Shaping a nanobody against UhpA

A tryptophan on a helix, with a tyrosine next to it, is the landmark of this site on UhpA, a putative transcriptional regulator from Actinomycetes. Every binding label here rests on scoring the interfaces of predicted structures, so structures and outcomes alike are computed, never measured.

The target, possibly a single domain of the protein: MVVTLQPAPAADLLPALARWYGISRRERMVVEHALEGRAVKQIARSMDLSPHTVNDHFKAVYRKTGVTSREELIACLC

The starting nanobody: EVQLQESGGGLVQAGGSLRLSCAASGSISKYDRMGWYRQAPGKQREVVAVIFNDGSTYYVDSVKGRFTISRDNAKNTVYLQMNSLKPEDTAVYYCNVVTKRGGVRHEWGKGTLVTVSS

A model of the two together, with the target as the first chain:
Amino acid sequence: MVVTLQPAPAADLLPALARWYGISRRERMVVEHALEGRAVKQIARSMDLSPHTVNDHFKAVYRKTGVTSREELIACLC
Amino acid sequence: EVQLQESGGGLVQAGGSLRLSCAASGSISKYDRMGWYRQAPGKQREVVAVIFNDGSTYYVDSVKGRFTISRDNAKNTVYLQMNSLKPEDTAVYYCNVVTKRGGVRHEWGKGTLVTVSS
């Protein structure tokens, strides 16, 4: 189930969640782009990173938050 | 599946206080976090306060210093103490829990109406 919140009071909660889960500054930037609905290639371009590096950041975030997918991550942050 | 039951809403004059309670049908120690959200007529649901499993808390700026979230694990209940209420706090308040057992899941209460008159 997707909870449809209009653009993101989830952004207001993200700093607290990042502190709680130990999400790094680079990982948080990746998450912010994901909340805006950007694809991995768009995120990579925006952050001047390879898509592989972006995916590694997602994997680290998934491990830290205990989720298994981008959809689960977004639900976790809302 | 957990059931959440809110209570404590009502009509209060500006400057007054209310305490909301949310009783869970099961142990709350297993949830990643618990919180209160609110939705005013014609507006989006917004976070008000969150308490994490370690007791640390988050509050939206508009309620900092006035609202306090707390929990009682023995009673499986989370509370929102709301002091110095303002008319802009008028909303339906929803209890929320988040679990990550079997995937990320939000569970919501049915809501309790808080009306603050000037």

Numbering is sequential along each chain, with no antibody scheme. Initially the binder's CDR2 lies against target Leu13, Ala16, Leu17 and Trp20, CDR1 reaches Tyr21 and Cys76, and CDR3 covers the stretch from Thr65 to Cys78. Each variant is compared with the parent, the best design so far, and substitutions are always in the binder.

What does His106Arg do in CDR3? It brings a predicted gain and is carried forward. Histidine hydrogen-bonds to the backbone of target Ala75 and rests against Cys78, while arginine bonds to the backbone of both, plausibly because its long side chain offers more donors to carbonyl oxygens. Elsewhere, binder Arg33 gains a hydrogen bond to target Tyr21 and the framework meets Pro7 and Ala8, though binder Lys100 and Val104 lose some contacts.

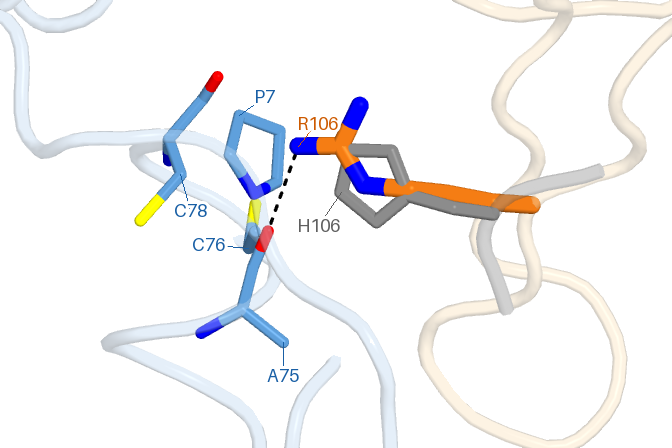
His106Arg near target Ala75, Cys76 and Cys78, with the old side chain gray, the new one orange and target residues blue. Only one of the repeated predictions is pictured each time, with dashes for its possible hydrogen bonds; a bond that most other predictions lack is treated as absent in the text.

How does Arg33Tyr fare in CDR1? It scores below the parent. Arginine lies against target Leu17 and hydrogen-bonds to Tyr21 and the Cys76 backbone. The variant has no reliable pose, so what tyrosine does there is unclear.

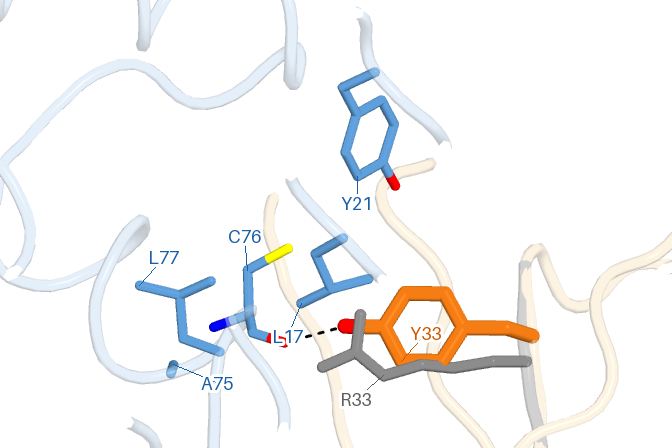
Arg33Tyr with target Leu17, Tyr21 and Cys76.

What about Asp32Arg next door? Predicted affinity decreases sharply. Aspartate hydrogen-bonds to target Tyr21, and the variant cannot be placed with confidence. A long, positive donor is probably a poor replacement for a short acceptor facing a tyrosine hydroxyl.

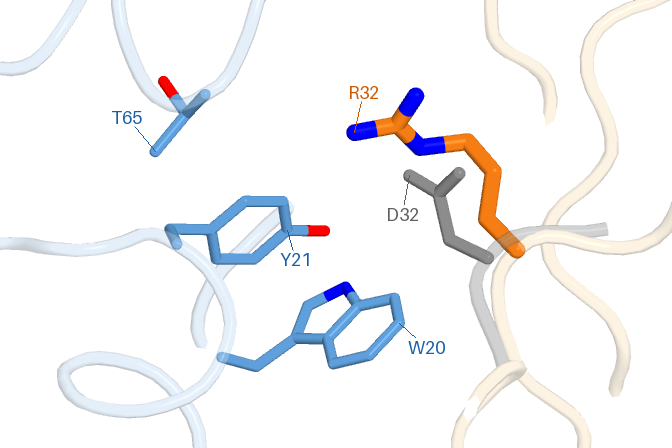
Asp32Arg overlaid on the parent's pose, with target Trp20, Tyr21 and Thr65.

How does Lys100Leu affect CDR3? The result is a predicted loss. Lysine lies against target Thr65, whereas leucine touches Tyr21 and Cys76 as well. The added contact does not explain the loss, though this spot may prefer a flexible side chain with a polar tip.

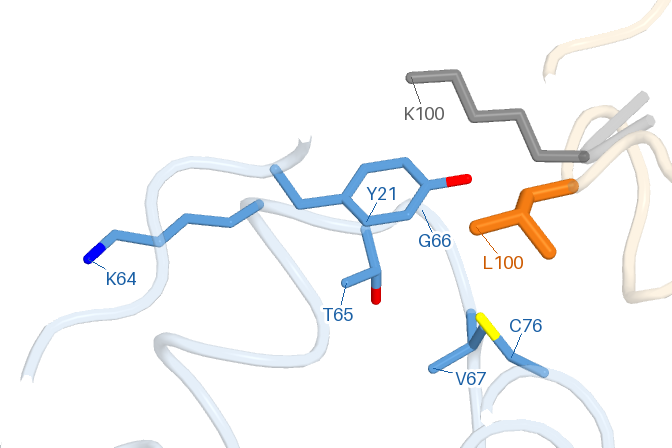
Lys100Leu among target Tyr21, Thr65 and Cys76.

What follows from Arg33Asn? Predicted affinity decreases, and no dependable pose emerges. Asparagine can form hydrogen bonds but may be too short to span target Leu17, Tyr21 and Cys76 as arginine does.

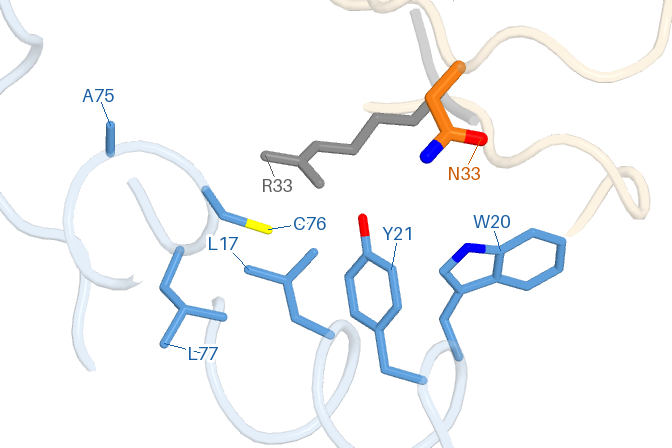
Arg33Asn overlaid on the parent's pose, with target Leu17, Tyr21 and Cys76.

And Arg33Thr? It scores far below the parent, again with an uncertain pose. Short, branched threonine presumably cannot reach the target's Cys76 backbone either.

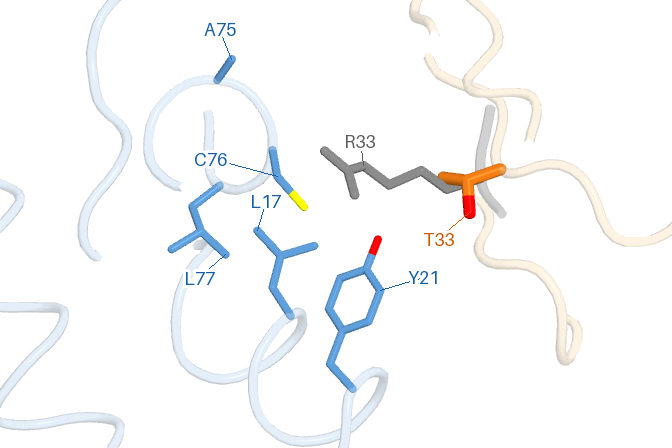
Arg33Thr overlaid on the parent's pose, with target Leu17, Tyr21 and Cys76.

What comes of Met34Leu in CDR1? This variant scores above the parent and replaces it. Neither side chain consistently touches the target, so contacts offer no explanation. Leucine might help support the loop from within.

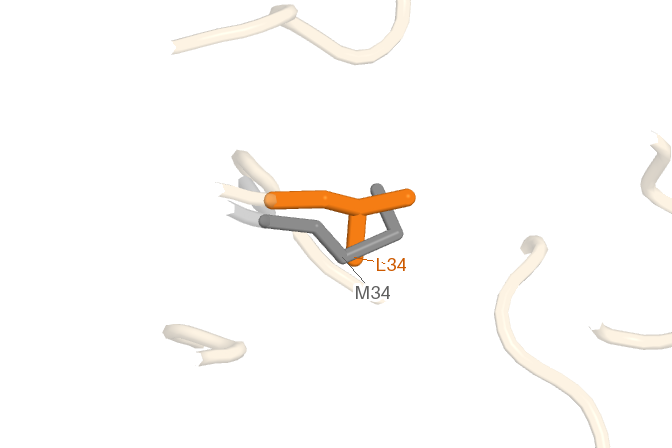
Met34Leu, with no target residue close enough to draw.

How does Arg33Tyr behave alongside Leu34? It gives a large predicted loss. Tyrosine keeps arginine's contact with target Leu17 and its bond to the Cys76 backbone, but not the bond to Tyr21. The framework also loses touch with target Pro7. These losses may outweigh new backbone bonds from binder Tyr58 to target Asp12 and from binder Arg106 to target Cys76.

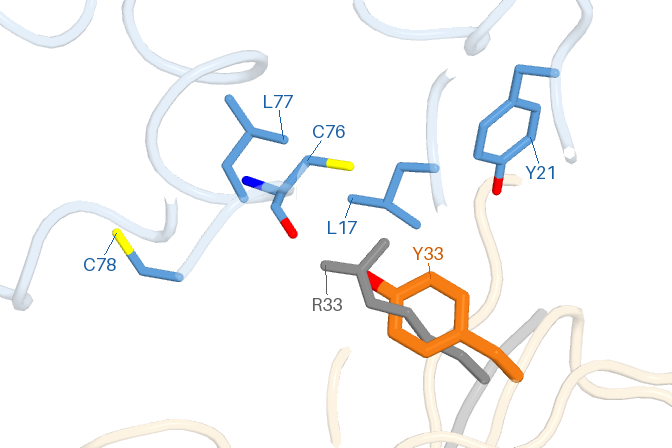
Arg33Tyr beside target Leu17, Tyr21 and Cys76.

What does Ser56Glu do in CDR2? Predicted affinity increases, and the substitution stays. Serine only grazes target Arg19, while the longer glutamate lies against it, and binder Asp54 gains a salt bridge to the same arginine. Extra negative charge near this positive side chain is a likely reason.

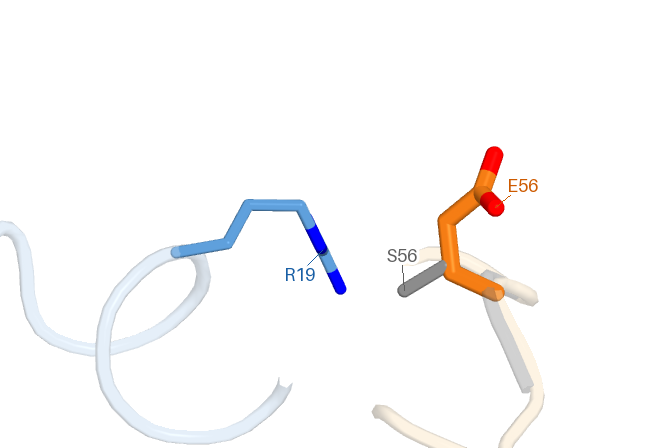
Ser56Glu with target Arg19.

How does nearby Asn53Ser compare? It scores below the parent. Both side chains contact target Trp20, but binder Asp32 and Arg33 lose their bonds to Tyr21, and the salt bridge to Arg19 passes from binder Asp54 to Glu56. Asparagine may help keep the neighboring loops in position.

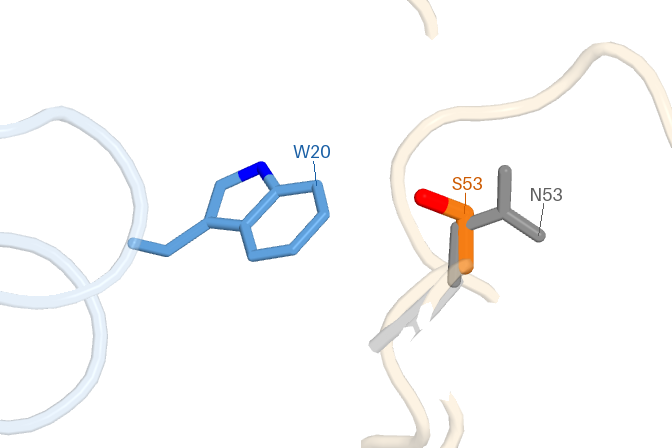
Asn53Ser with target Trp20.

What does Arg33Tyr do with Glu56 present? The outcome is a predicted loss. Tyrosine again keeps target Leu17 and Cys76 while giving up the Tyr21 bond. Framework contacts with target Gln6 and Leu13 disappear, and Glu56 takes over the Arg19 salt bridge, apparently without making up the difference.

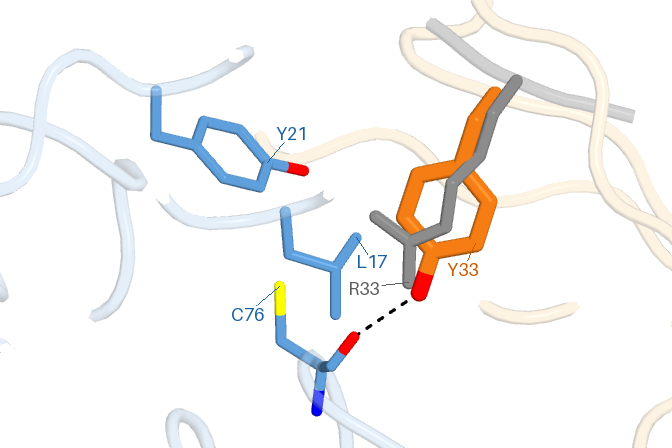
Arg33Tyr near target Leu17, Tyr21 and Cys76.

What happens when Phe52Trp, Glu56Asp and Arg106Tyr come together? Predicted affinity decreases steeply. In the parent, Phe52 sits against target Ala16, Leu17 and Trp20, Glu56 meets Arg19, and Arg106 bonds to the backbone of Ala75 and Cys78. A bulkier ring, a shorter acid or the missing arginine could each matter, but the pose is unreliable and no single substitution can be blamed.

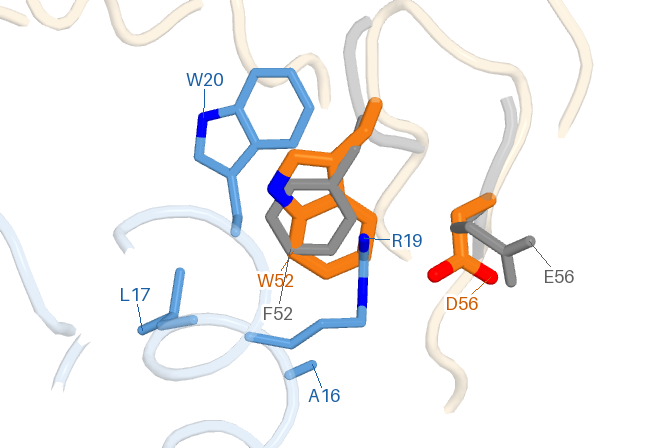
Phe52Trp and Glu56Asp overlaid on the parent's pose, with target Ala16, Leu17, Arg19 and Trp20.

And the combination of Asp32Thr, Arg33Gly and Asp54Glu? It falls far below the parent in score, with no trustworthy pose. It alters both CDR1 residues that bond to target Tyr21 and lengthens the acid that touches Trp20 and pairs with Arg19. Their separate effects are unknown.

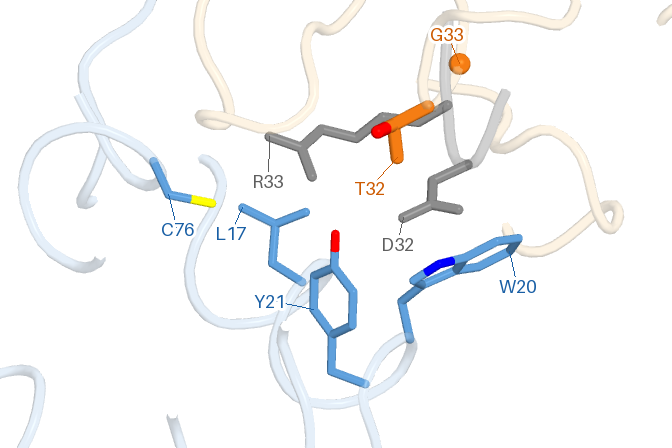
Arg33Gly and Asp32Thr with target Leu17, Trp20, Tyr21 and Cys76.

How does Arg33Tyr fare together with Thr57Pro and Tyr58Ala? The set yields a predicted gain and becomes the parent. Tyr33 still contacts target Leu17 and the Cys76 backbone without bonding to Tyr21, and position 57 makes no lasting contact before or after. Tyr58 bonds to target Asp12 and covers Leu13, whereas alanine only brushes Leu13 and Ala16.

Meanwhile binder Val50 settles on target Leu13, Val47 on Pro9 and Asp32 against Tyr21, as framework contacts with target Gln6, Pro7 and Ala8 go. Removing the ring at 58 may let the binder seat differently. Arg33Tyr alone scores below each earlier parent it is tried on, so its companions probably matter, but neither is tested separately.

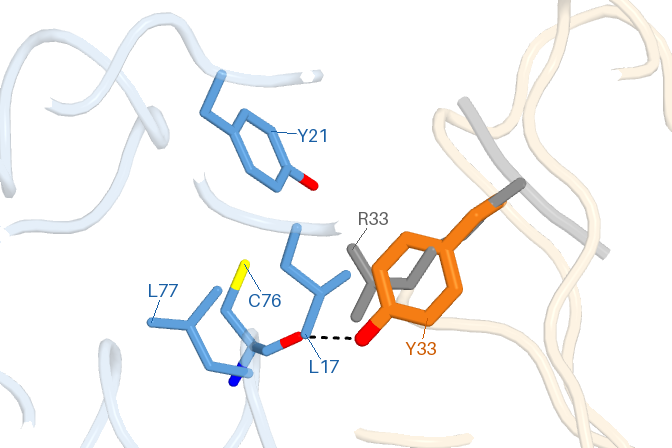
Arg33Tyr with target Leu17, Tyr21, Cys76 and Leu77.

What do Phe52Ile, Val98Ile and Val104Asn do together? They cause a large predicted loss. The parent's Phe52 covers target Ala16, Leu17 and Trp20, Val98 touches Cys76, and Val104 meets Val67 and Glu72. Losing an aromatic ring, adding bulk or making a nonpolar contact polar could each contribute, and the uncertain pose cannot separate them.

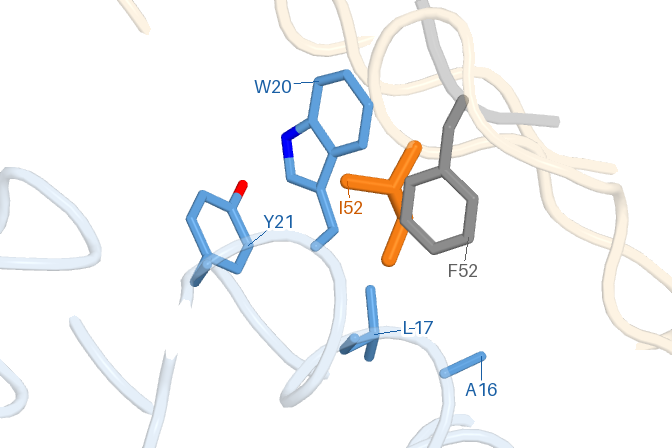
Phe52Ile overlaid on the parent's pose, with target Ala16, Leu17, Trp20 and Tyr21.

What is the effect of Asp32Gly? Predicted affinity decreases markedly. Aspartate both bonds to and rests against target Tyr21, while glycine merely grazes Trp20. The binder shifts, gaining framework contacts with target Pro9 and Asp12 but losing those from binder Asp54 to Trp20, Val98 to Cys76 and Lys100 to Thr65. This suggests that aspartate anchors the pose.

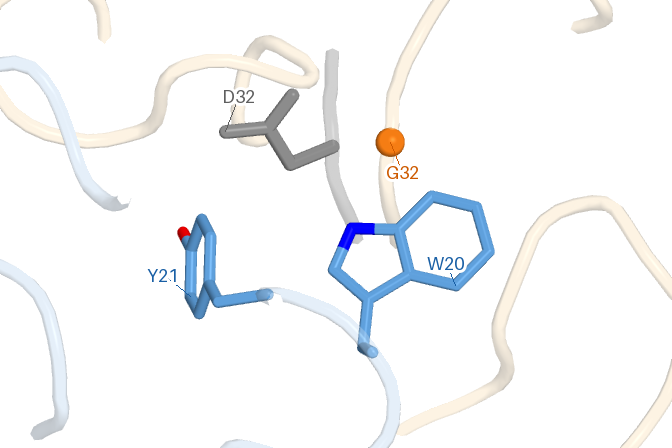
Asp32Gly with target Trp20 and Tyr21.

What does Arg106Val do? It scores far below the parent. Arginine here bonds to the backbone of target Ala75 and Cys76 and lies against Cys78, while valine makes no sustained contact. Its short side chain has no donors, which fits the idea that this position needs reach and hydrogen bonding.

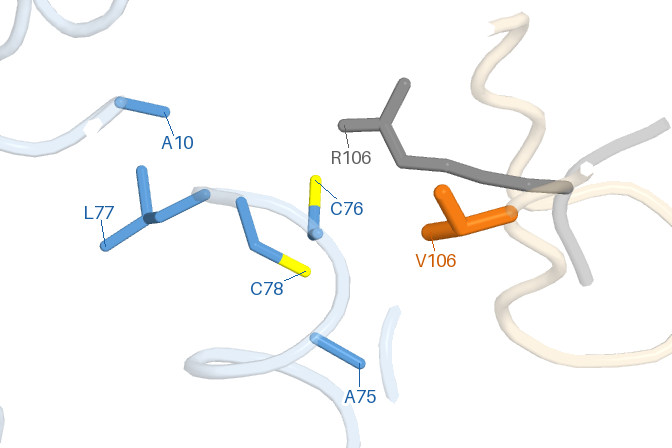
Arg106Val with target Ala75, Cys76 and Cys78.

The best design overall carries Arg33Tyr, Met34Leu, Ser56Glu, Thr57Pro, Tyr58Ala and His106Arg. It scores far above the start, with a moderately confident predicted interface.

Its sequence: EVQLQESGGGLVQAGGSLRLSCAASGSISKYDYLGWYRQAPGKQREVVAVIFNDGEPAYVDSVKGRFTISRDNAKNTVYLQMNSLKPEDTAVYYCNVVTKRGGVRREWGKGTLVTVSS

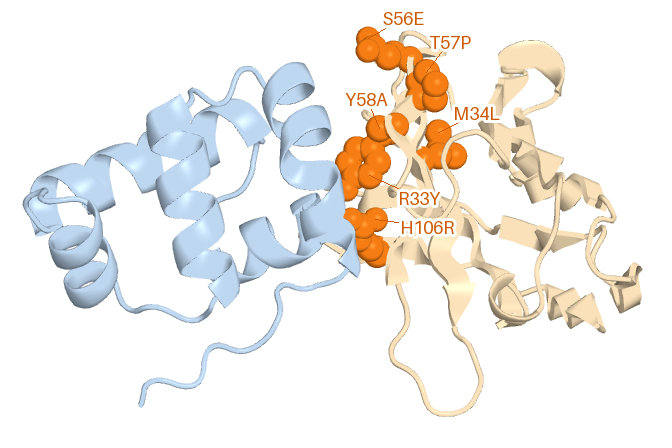
The final complex, with the target pale blue, the binder pale orange and side chains that differ from the start as orange spheres.

So what does this target want from a binder? The predictions favor a short acceptor, Asp32, at target Tyr21, and a long donor, Arg106, at the backbone around Ala75 and Cys76. They favor a large side chain at binder position 33 spanning target Leu17 and Cys76: arginine, or tyrosine when accompanied by Pro57 and Ala58. Binder Asn53 at target Trp20, Lys100 at Thr65 and Leu34 away from the interface are preferred to the alternatives tried. So is Glu56, although its contact with target Arg19 is not evident in the final model.

The modelled nonpolar contact comes largely from binder Phe52 on target Ala16, Leu17 and Trp20, binder Val47, Val50 and Val60 around target Leu13, and binder Val98 and Val104 at target Cys76 and Val67, though none is tested alone. The predictions argue against arginine or glycine at 32, short side chains at 33, serine at 53, leucine at 100 and valine at 106.